# Designing a minibinder for a Massilia response regulatory domain-containing protein

The target is a response regulatory domain-containing protein from Massilia.

Target sequence: MTLPIPQANRRLLLVDDNVDALDLMQMLLTVHGFTVETASNGEDGLAKARAFLPQVVFLDLGMPGMSGYEVADRLRCIPGLEQVFLLALTGWNDQATRAAVIKARFDRHLLKPPQYEQITGILEEYFAGVA

Starting binder sequence: EDVFERIERLKEKYEREFEKIAKRDPELRKIARKVMRKLEKIQREARRKGEGARRVIKILEQKYKWARVILRRKEERKRRRRRERRRRRRRRRQ

Predicted structure:
Amino acid sequence: MTLPIPQANRRLLLVDDNVDALDLMQMLLTVHGFTVETASNGEDGLAKARAFLPQVVFLDLGMPGMSGYEVADRLRCIPGLEQVFLLALTGWNDQATRAAVIKARFDRHLLKPPQYEQITGILEEYFAGVA
Amino acid sequence: EDVFERIERLKEKYEREFEKIAKRDPELRKIARKVMRKLEKIQREARRKGEGARRVIKILEQKYKWARVILRRKEERKRRRRRERRRRRRRRRQ
């Protein structure tokens, strides 16, 4: 099933330190018609977010260096991104992780590795609801 | 060993599947090889980070599913472009 998004300017940013996983996910989302940028660390993610103004950010919380939580906080400080849709990608789904994700104001939380249907379902839902 | 054999069988299964999708198309075969190399790097990174064998298999199964979608979508796009070119040629002859 194809996503019901007709525009090539549906902007997604992927932030993860695993470059090959980023590449594969970017290829996947691009064939579904999304415009996708990638960043392999938090600083690059913030710099690209300022220029690209993504509508949805997939953010790996297990990155070394600047954590995904810090990236999330700083993203929401960028003019135009105060309400950006944040998807947390984690290796953990315990109570402490769920609480931290909520406190950091992530909109959704996915356990790594996310399933294809989870990704497309969330994006379909989000973009169907955007006016 | 047993886990490594399962991983190799998984790779062989998806290599055969990707070859069927790409058939004899050199461009699609090139994309399939690129995707297979990415998957191997993802496997190596997961193991380097200490992921257990069952976790590595789960990661690979999900990423192979992604790769299949990528290849099928690219193949469909090429088929659509060929059909459009045939329609244009037919209209010019008429």

All structures and binding outcomes here come from computation, and none has been measured.

## 1. What does Trp66Ile do to the starting binder?

It is predicted to be severely damaging, leaving no reliable binding pose. Trp66, on binder helix 3, packs against the target's Leu24, Met25, Leu28, Pro114, Tyr116 and Ile119. Isoleucine is also hydrophobic, but probably too small to fill this pocket. The starting sequence remains the working design, the best so far and the basis for each new variant.

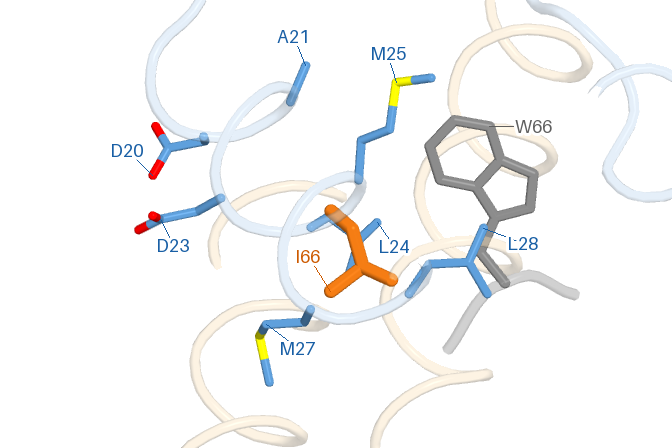
Trp66Ile overlaid on the earlier pose, with the old side chain gray, the new one orange, and target residues including Leu24, Met25 and Leu28 blue. Only one of the repeated predictions is pictured each time, with dashes for its possible hydrogen bonds; the text follows the consensus of the predictions, so the two can differ.

## 2. How does Ile70Ala fare?

The result is a large predicted loss, with no dependable pose. One turn along from Trp66, Ile70 covers the target's Leu24, Met27 and Leu28. Alanine's methyl group presumably cannot reach across this nonpolar patch.

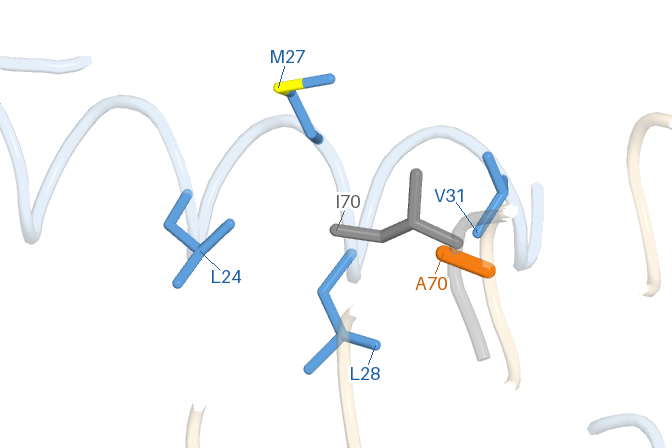
Ile70Ala overlaid on the earlier pose, near target Leu24, Met27 and Leu28.

## 3. What about Lys38Arg, Ile42Leu and Glu45Ile on helix 2?

Predicted binding is sharply reduced, and the binder's placement becomes uncertain. Originally, Lys38 forms salt bridges with target Asp20 and Asp23, Ile42 packs against Asp20 and Ala21, and Glu45 grazes Asn18. The first two changes preserve chemistry while altering shape, but no single culprit can be identified.

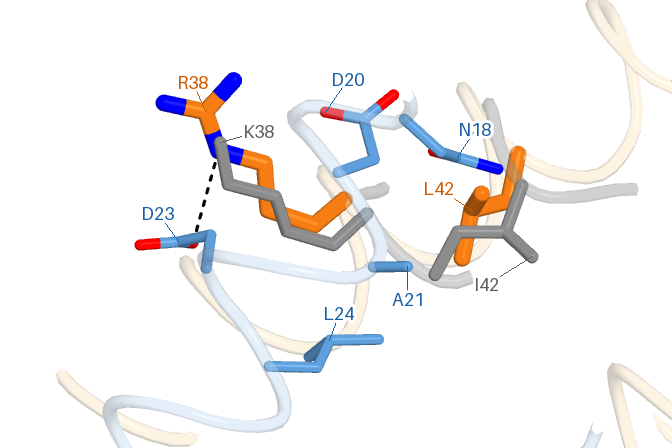
Lys38Arg and Ile42Leu beside target Asp20, Ala21 and Asp23.

## 4. Does Arg73Lys on helix 3 matter?

It is predicted to be neutral and is not adopted. Arginine lies against target Val31 and hydrogen-bonds to His32, whereas lysine simply packs against both. That hydrogen bond appears dispensable.

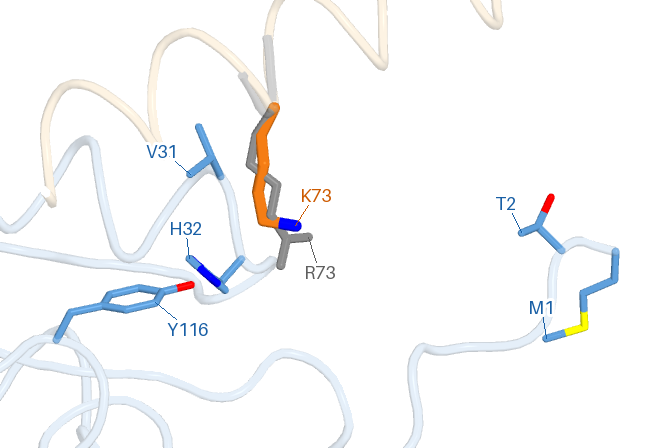
Arg73Lys beside target Val31 and His32.

## 5. What follows from Ile42Leu, Arg55Glu and Arg73Tyr?

This variant is expected to be a much weaker binder, and its pose is unresolved. Arg55, on helix 3, donates a hydrogen bond to the backbone of target Lys112, which glutamate cannot do. The changes facing target Ala21 and His32 could equally be responsible.

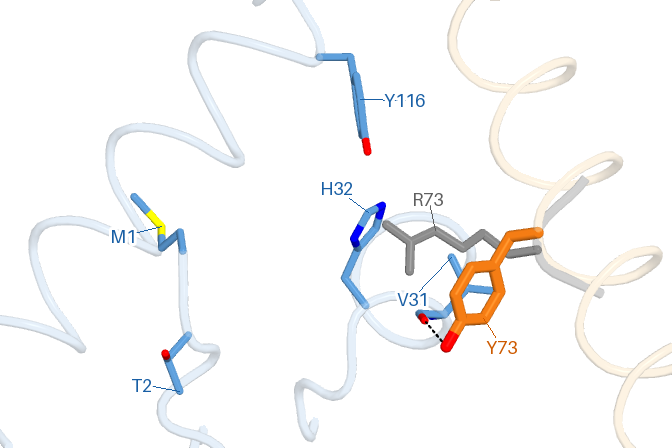
Arg73Tyr near target Val31 and His32.

## 6. How do Ile42Met, Lys63Arg, Lys65Gln and Arg73His combine?

They are predicted to be deleterious. Met42 gains contact with target Leu24, and His73 hydrogen-bonds to the target's Val31 backbone. On helix 3, however, Arg63 only brushes the Leu24 that lysine packed against. Gln65 gives up packing on target Tyr116 and trades a salt bridge with Glu117 for a hydrogen bond. Binder Lys49 also loses its bridge to Asp17, while Lys41 gains one to Asp20. The losses may outweigh the additions.

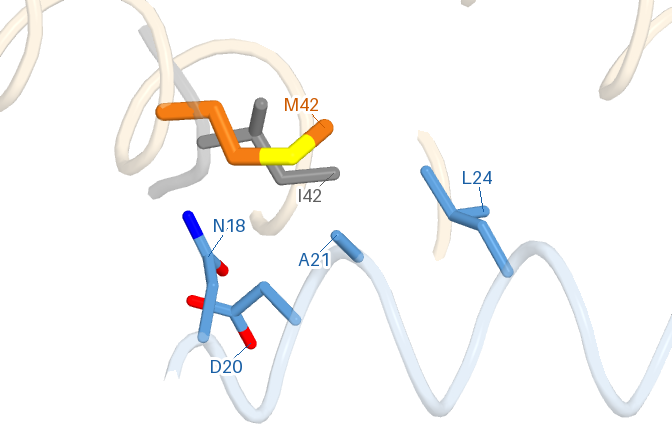
Ile42Met beside target Asp20, Ala21 and Leu24.

## 7. What happens with Gln62Asn, Ile70Val and Arg73Pro?

A large loss is predicted, with no settled pose. The shorter side chains may pull binder position 62 away from target Pro113 and Gln115, and position 70 away from its hydrophobic patch. Proline, lacking a backbone amide hydrogen, could also disrupt helix 3.

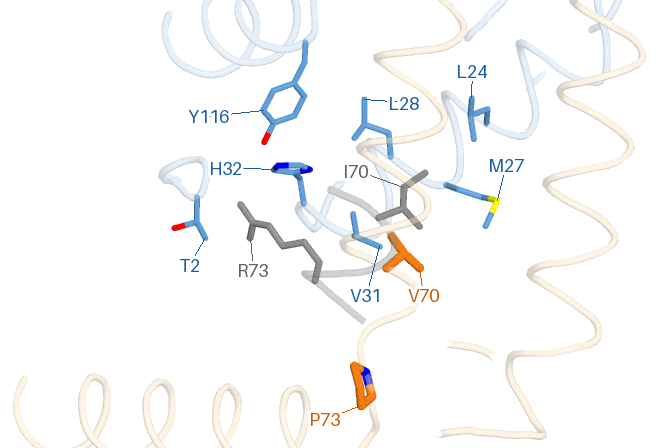
Ile70Val and Arg73Pro overlaid on the earlier pose, near target Leu28, Val31 and His32.

## 8. And with Ile42Met, Lys63Val, Lys65Glu and Arg73Phe?

The set is predicted to be highly damaging, and no trustworthy complex emerges. Glu65 puts a negative charge where lysine paired with target Glu117, so repulsion is plausible. The other changes alter side chains facing target Ala21, Leu24 and Val31, and may contribute.

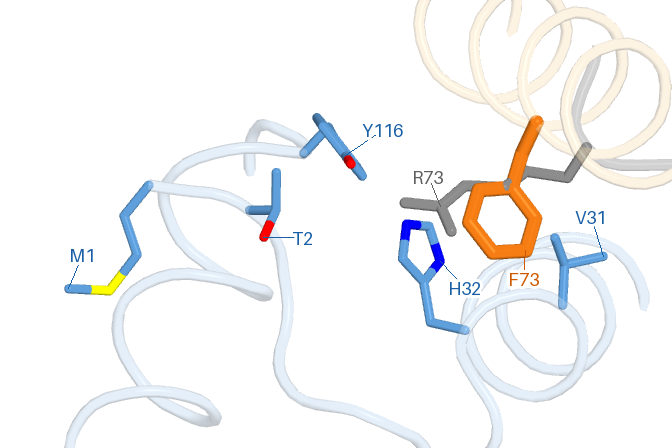
Arg73Phe near target Val31 and His32.

## 9. Where do Arg55Gln, Lys63Gln, Val69Ile and Arg73Lys lead?

Predicted binding is improved, and this becomes the working design. Gln55 drops the backbone hydrogen bond to target Lys112, Gln63 still meets Leu24, and Lys73 rests on Val31 and His32. Ile69, on helix 3, keeps valine's partners, target Leu28 and Tyr116, and its extra carbon may fill the space better. Arg73Lys alone was neutral, which points toward the other changes without separating them.

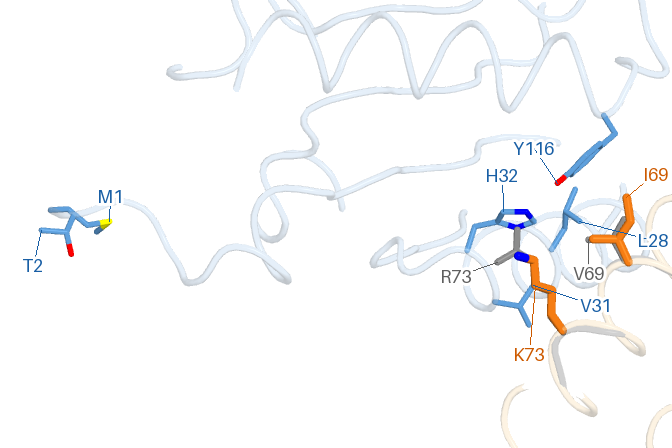
Val69Ile and Arg73Lys beside target Leu28, Val31, His32 and Tyr116.

## 10. What is the effect of Lys49Arg, Gln62Ser and Gln63Asp?

Predicted binding falls steeply, leaving the pose in doubt. In the working design, Gln62 lies along the target's loop from Pro113 to Gln115 and hydrogen-bonds to the Tyr116 backbone. Serine may be too short for this. Asp63 brings charge toward nonpolar target Leu24, and Arg49 reshapes helix 2's partner for Asp17.

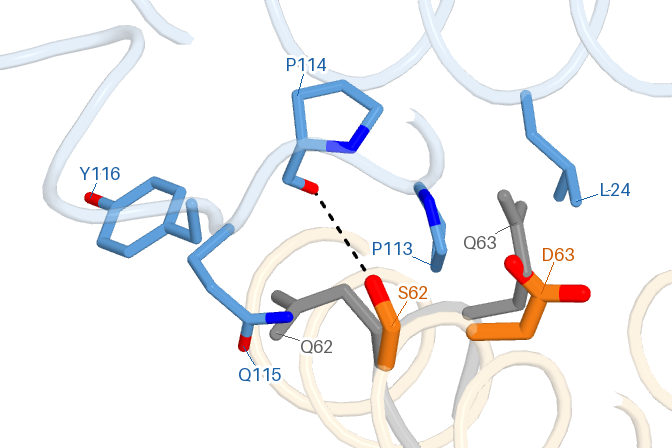
Gln62Ser and Gln63Asp near target Leu24, Pro113 and Gln115.

## 11. How about Ile42Pro, Lys49Gln and Lys65Tyr?

Together they are predicted to be strongly deleterious, without a credible pose. Removing both lysines removes the charges that paired with target Asp17 and Glu117. Proline may additionally distort helix 2 where it meets target Asp20, Ala21 and Leu24.

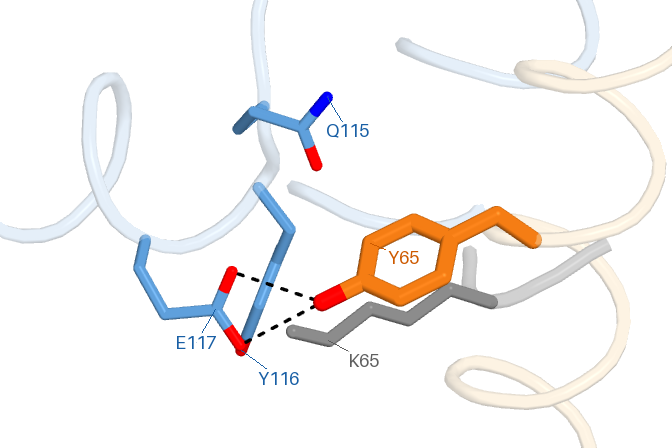
Lys65Tyr near target Tyr116 and Glu117.

## 12. What comes of Leu39Phe, Lys41Ala, Lys49Asp and Lys74Arg?

The outcome is a large predicted loss. Arg74, on helix 3, retains contact with target Val31, but the changed helix 2 residues have no lasting hold on the target. Binder Lys38 also loses Asp23, while binder Ile31 and Lys34 pick up contacts. Helix 2 seems to shift, perhaps because Asp49 repels its former partner, target Asp17.

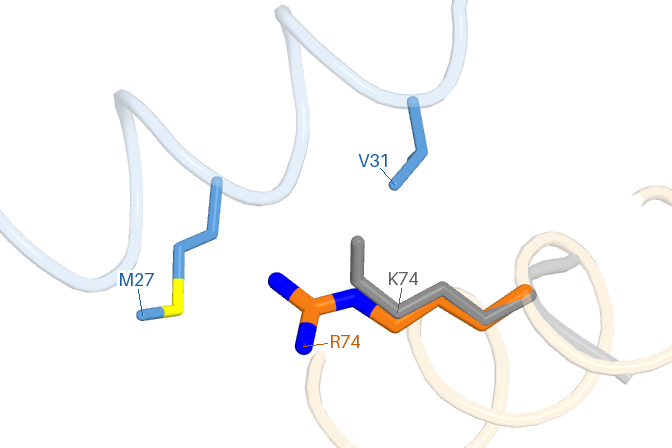
Lys74Arg beside target Met27 and Val31.

## 13. What do Lys41Tyr, Ile42Asn, Gln62Tyr and Trp66Ile do?

A far weaker binder is expected, with no convincing placement. Trp66Ile was already enough for such a loss in the starting design. It therefore obscures the effects of the other changes, which face target Asp20, Ala21 and the Pro113 loop.

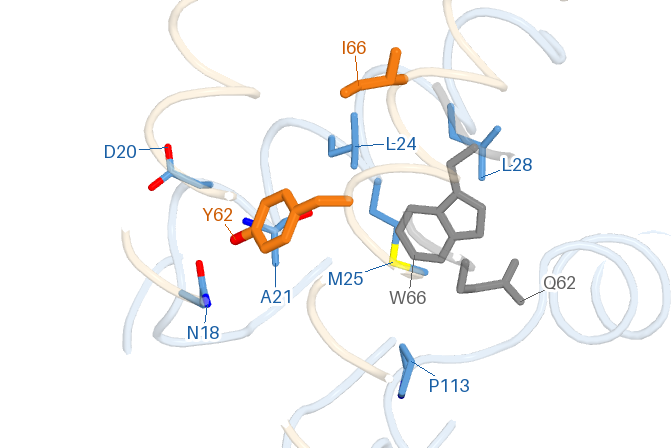
Trp66Ile and Gln62Tyr overlaid on the earlier pose, near target Leu24, Leu28 and Pro113.

## 14. What does Gln62Glu do by itself?

It is predicted to be beneficial and joins the working design. Glutamate has glutamine's length and keeps both the packing on target Gln115 and the hydrogen bond to the Tyr116 backbone, which its charge might strengthen. Yet it loses contact with target Pro113 and Pro114 and sits near negative Glu117, while binder Trp66 loses Tyr116. The contacts do not readily explain the gain.

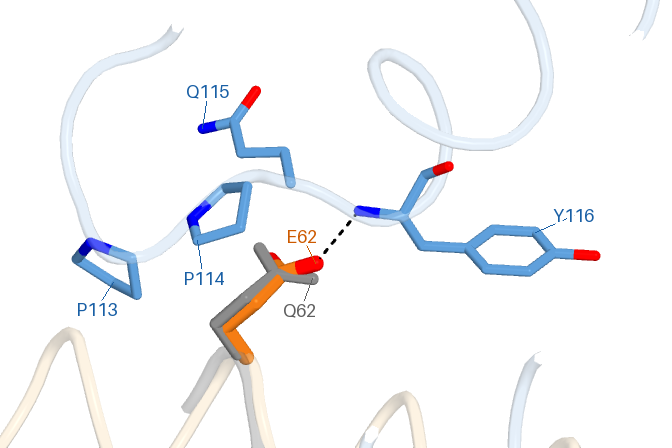
Gln62Glu beside target Gln115 and Tyr116.

## 15. How do Lys41Arg, Glu45Phe and Glu62Lys fare?

They give a predicted gain, and all are carried forward. Arg41 adds a salt bridge to its packing on target Asp20. Phe45 lies against target Asp17 and Asn18, replacing an acid that made little contact in an already acidic area. Lys62 switches its backbone hydrogen bond from target Tyr116 to Pro113, and binder Trp66 gains one to Pro114. Any of these could help.

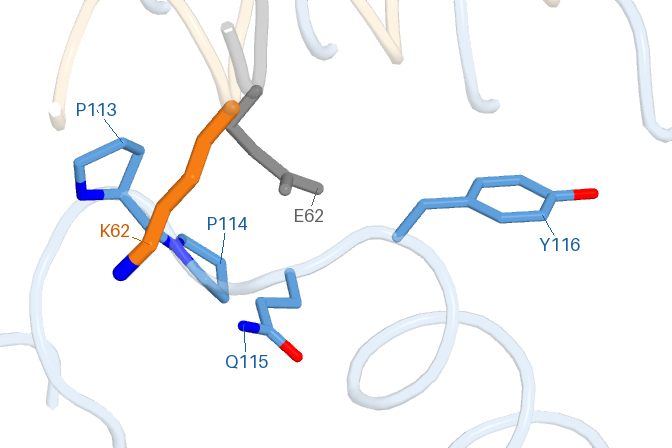
Glu62Lys beside target Pro113, Gln115 and Tyr116.

## 16. What does Ile70Ala do in this background?

Predicted binding is again greatly reduced, and the pose is indeterminate. The gains elsewhere apparently cannot replace isoleucine's packing against target Leu24, Met27 and Leu28.

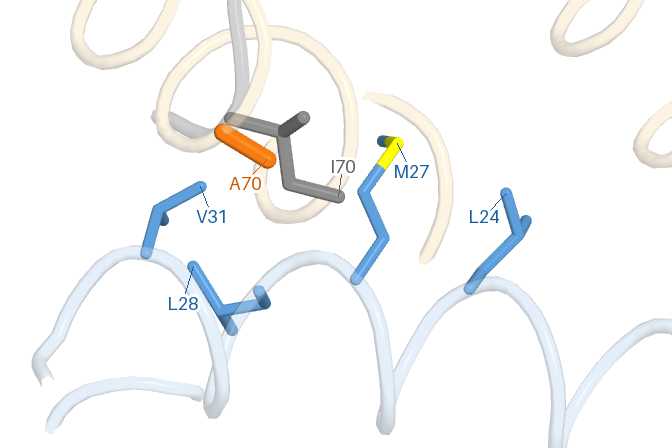
Ile70Ala near target Leu24, Met27 and Leu28.

## 17. What about Ile59Glu on helix 3?

This change is predicted to be very damaging. Both side chains pack against target Pro113, so the contact itself survives. The likely cost is pressing a water-loving carboxylate against a nonpolar ring.

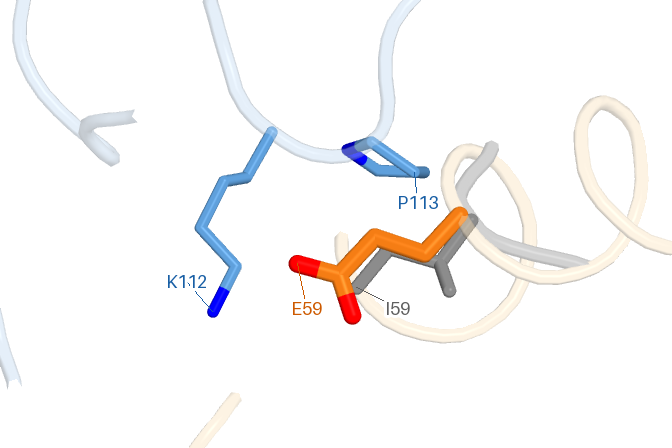
Ile59Glu beside target Lys112 and Pro113.

## 18. Where do Ile31Leu, Lys62Glu and Arg89Ser lead?

The combination is predicted to be advantageous and becomes the working design. Binder Leu31, on helix 2, only skims target Met27, as isoleucine did, and position 89, far along helix 3, makes no persistent contact. Glu62 restores the hydrogen bond to the target's Tyr116 backbone. Binder Lys34 and Lys38 now reach Met27, and Gln55 bonds to the Lys112 backbone, although Gln63 and Trp66 lose Pro113. Credit cannot be assigned, but lysine at 62 seems inessential.

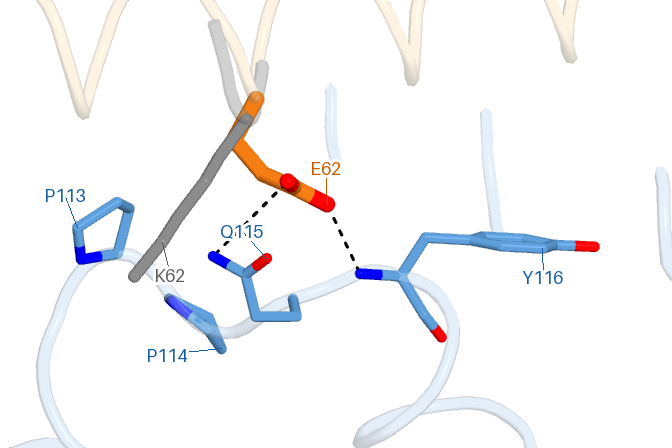
Lys62Glu beside target Pro113, Gln115 and Tyr116.

## 19. What happens with Leu31Ala, Lys38Arg, Glu62Asp and Lys74Phe?

A large loss is predicted, and the binder cannot be placed reliably. Aspartate may be too short to reach the target's Tyr116 backbone, and arginine may fit less well against Asp20 and Asp23. Neither is isolated from the changes facing target Met27 and Val31.

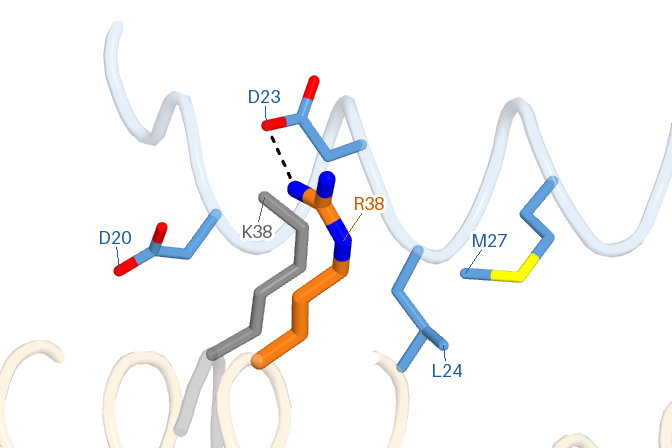
Lys38Arg near target Asp20, Asp23 and Met27.

## The resulting design

Variant 18 is the best overall, with a confidently modelled interface and much better predicted binding than the start. It carries Ile31Leu, Lys41Arg, Glu45Phe, Arg55Gln, Gln62Glu, Lys63Gln, Val69Ile, Arg73Lys and Arg89Ser.

Final binder sequence: EDVFERIERLKEKYEREFEKIAKRDPELRKLARKVMRKLERIQRFARRKGEGARQVIKILEEQYKWARIILRKKEERKRRRRRERRRRSRRRRQ

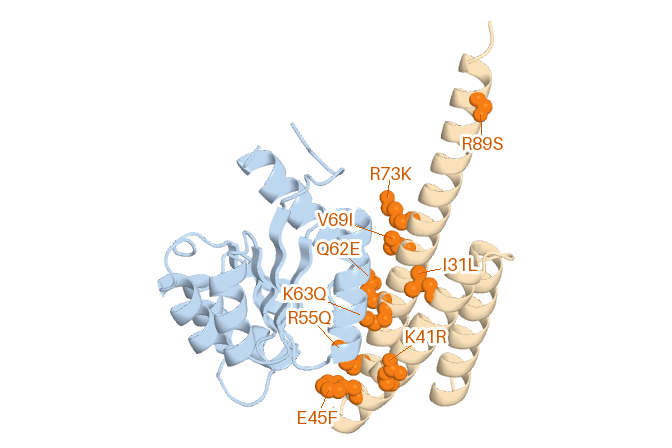
The final complex, with the target pale blue, the binder pale orange, and side chains that differ from the start as orange spheres.

## What does this target want from a binder?

The predictions favor a hydrophobic core on binder helix 3: Trp66 in the pocket by target Leu24, Met25 and Leu28, Ile70 across Leu24, Met27 and Leu28, and Ile59 against Pro113. Single changes support each of these. Ile69 extends the core, though its evidence comes from a combination.

Around that core, the favored design pairs positive side chains with target acids: Lys38 with Asp20 and Asp23, Arg41 with Asp20, Lys49 with Asp17, and Lys65 with Glu117. Binder Ile42 and Phe45 supply packing on helix 2, although none of these positions was tested alone. At binder position 62, glutamate is favored over glutamine and accepts a hydrogen bond from the target backbone. Either arginine or lysine serves at 73.

The predictions most clearly argue against shrinking binder residues 66 or 70 and placing an acid at 59. Less directly, they discourage short side chains at 62, removing the positive charge at 49 or 65, and putting proline in the contacting helices.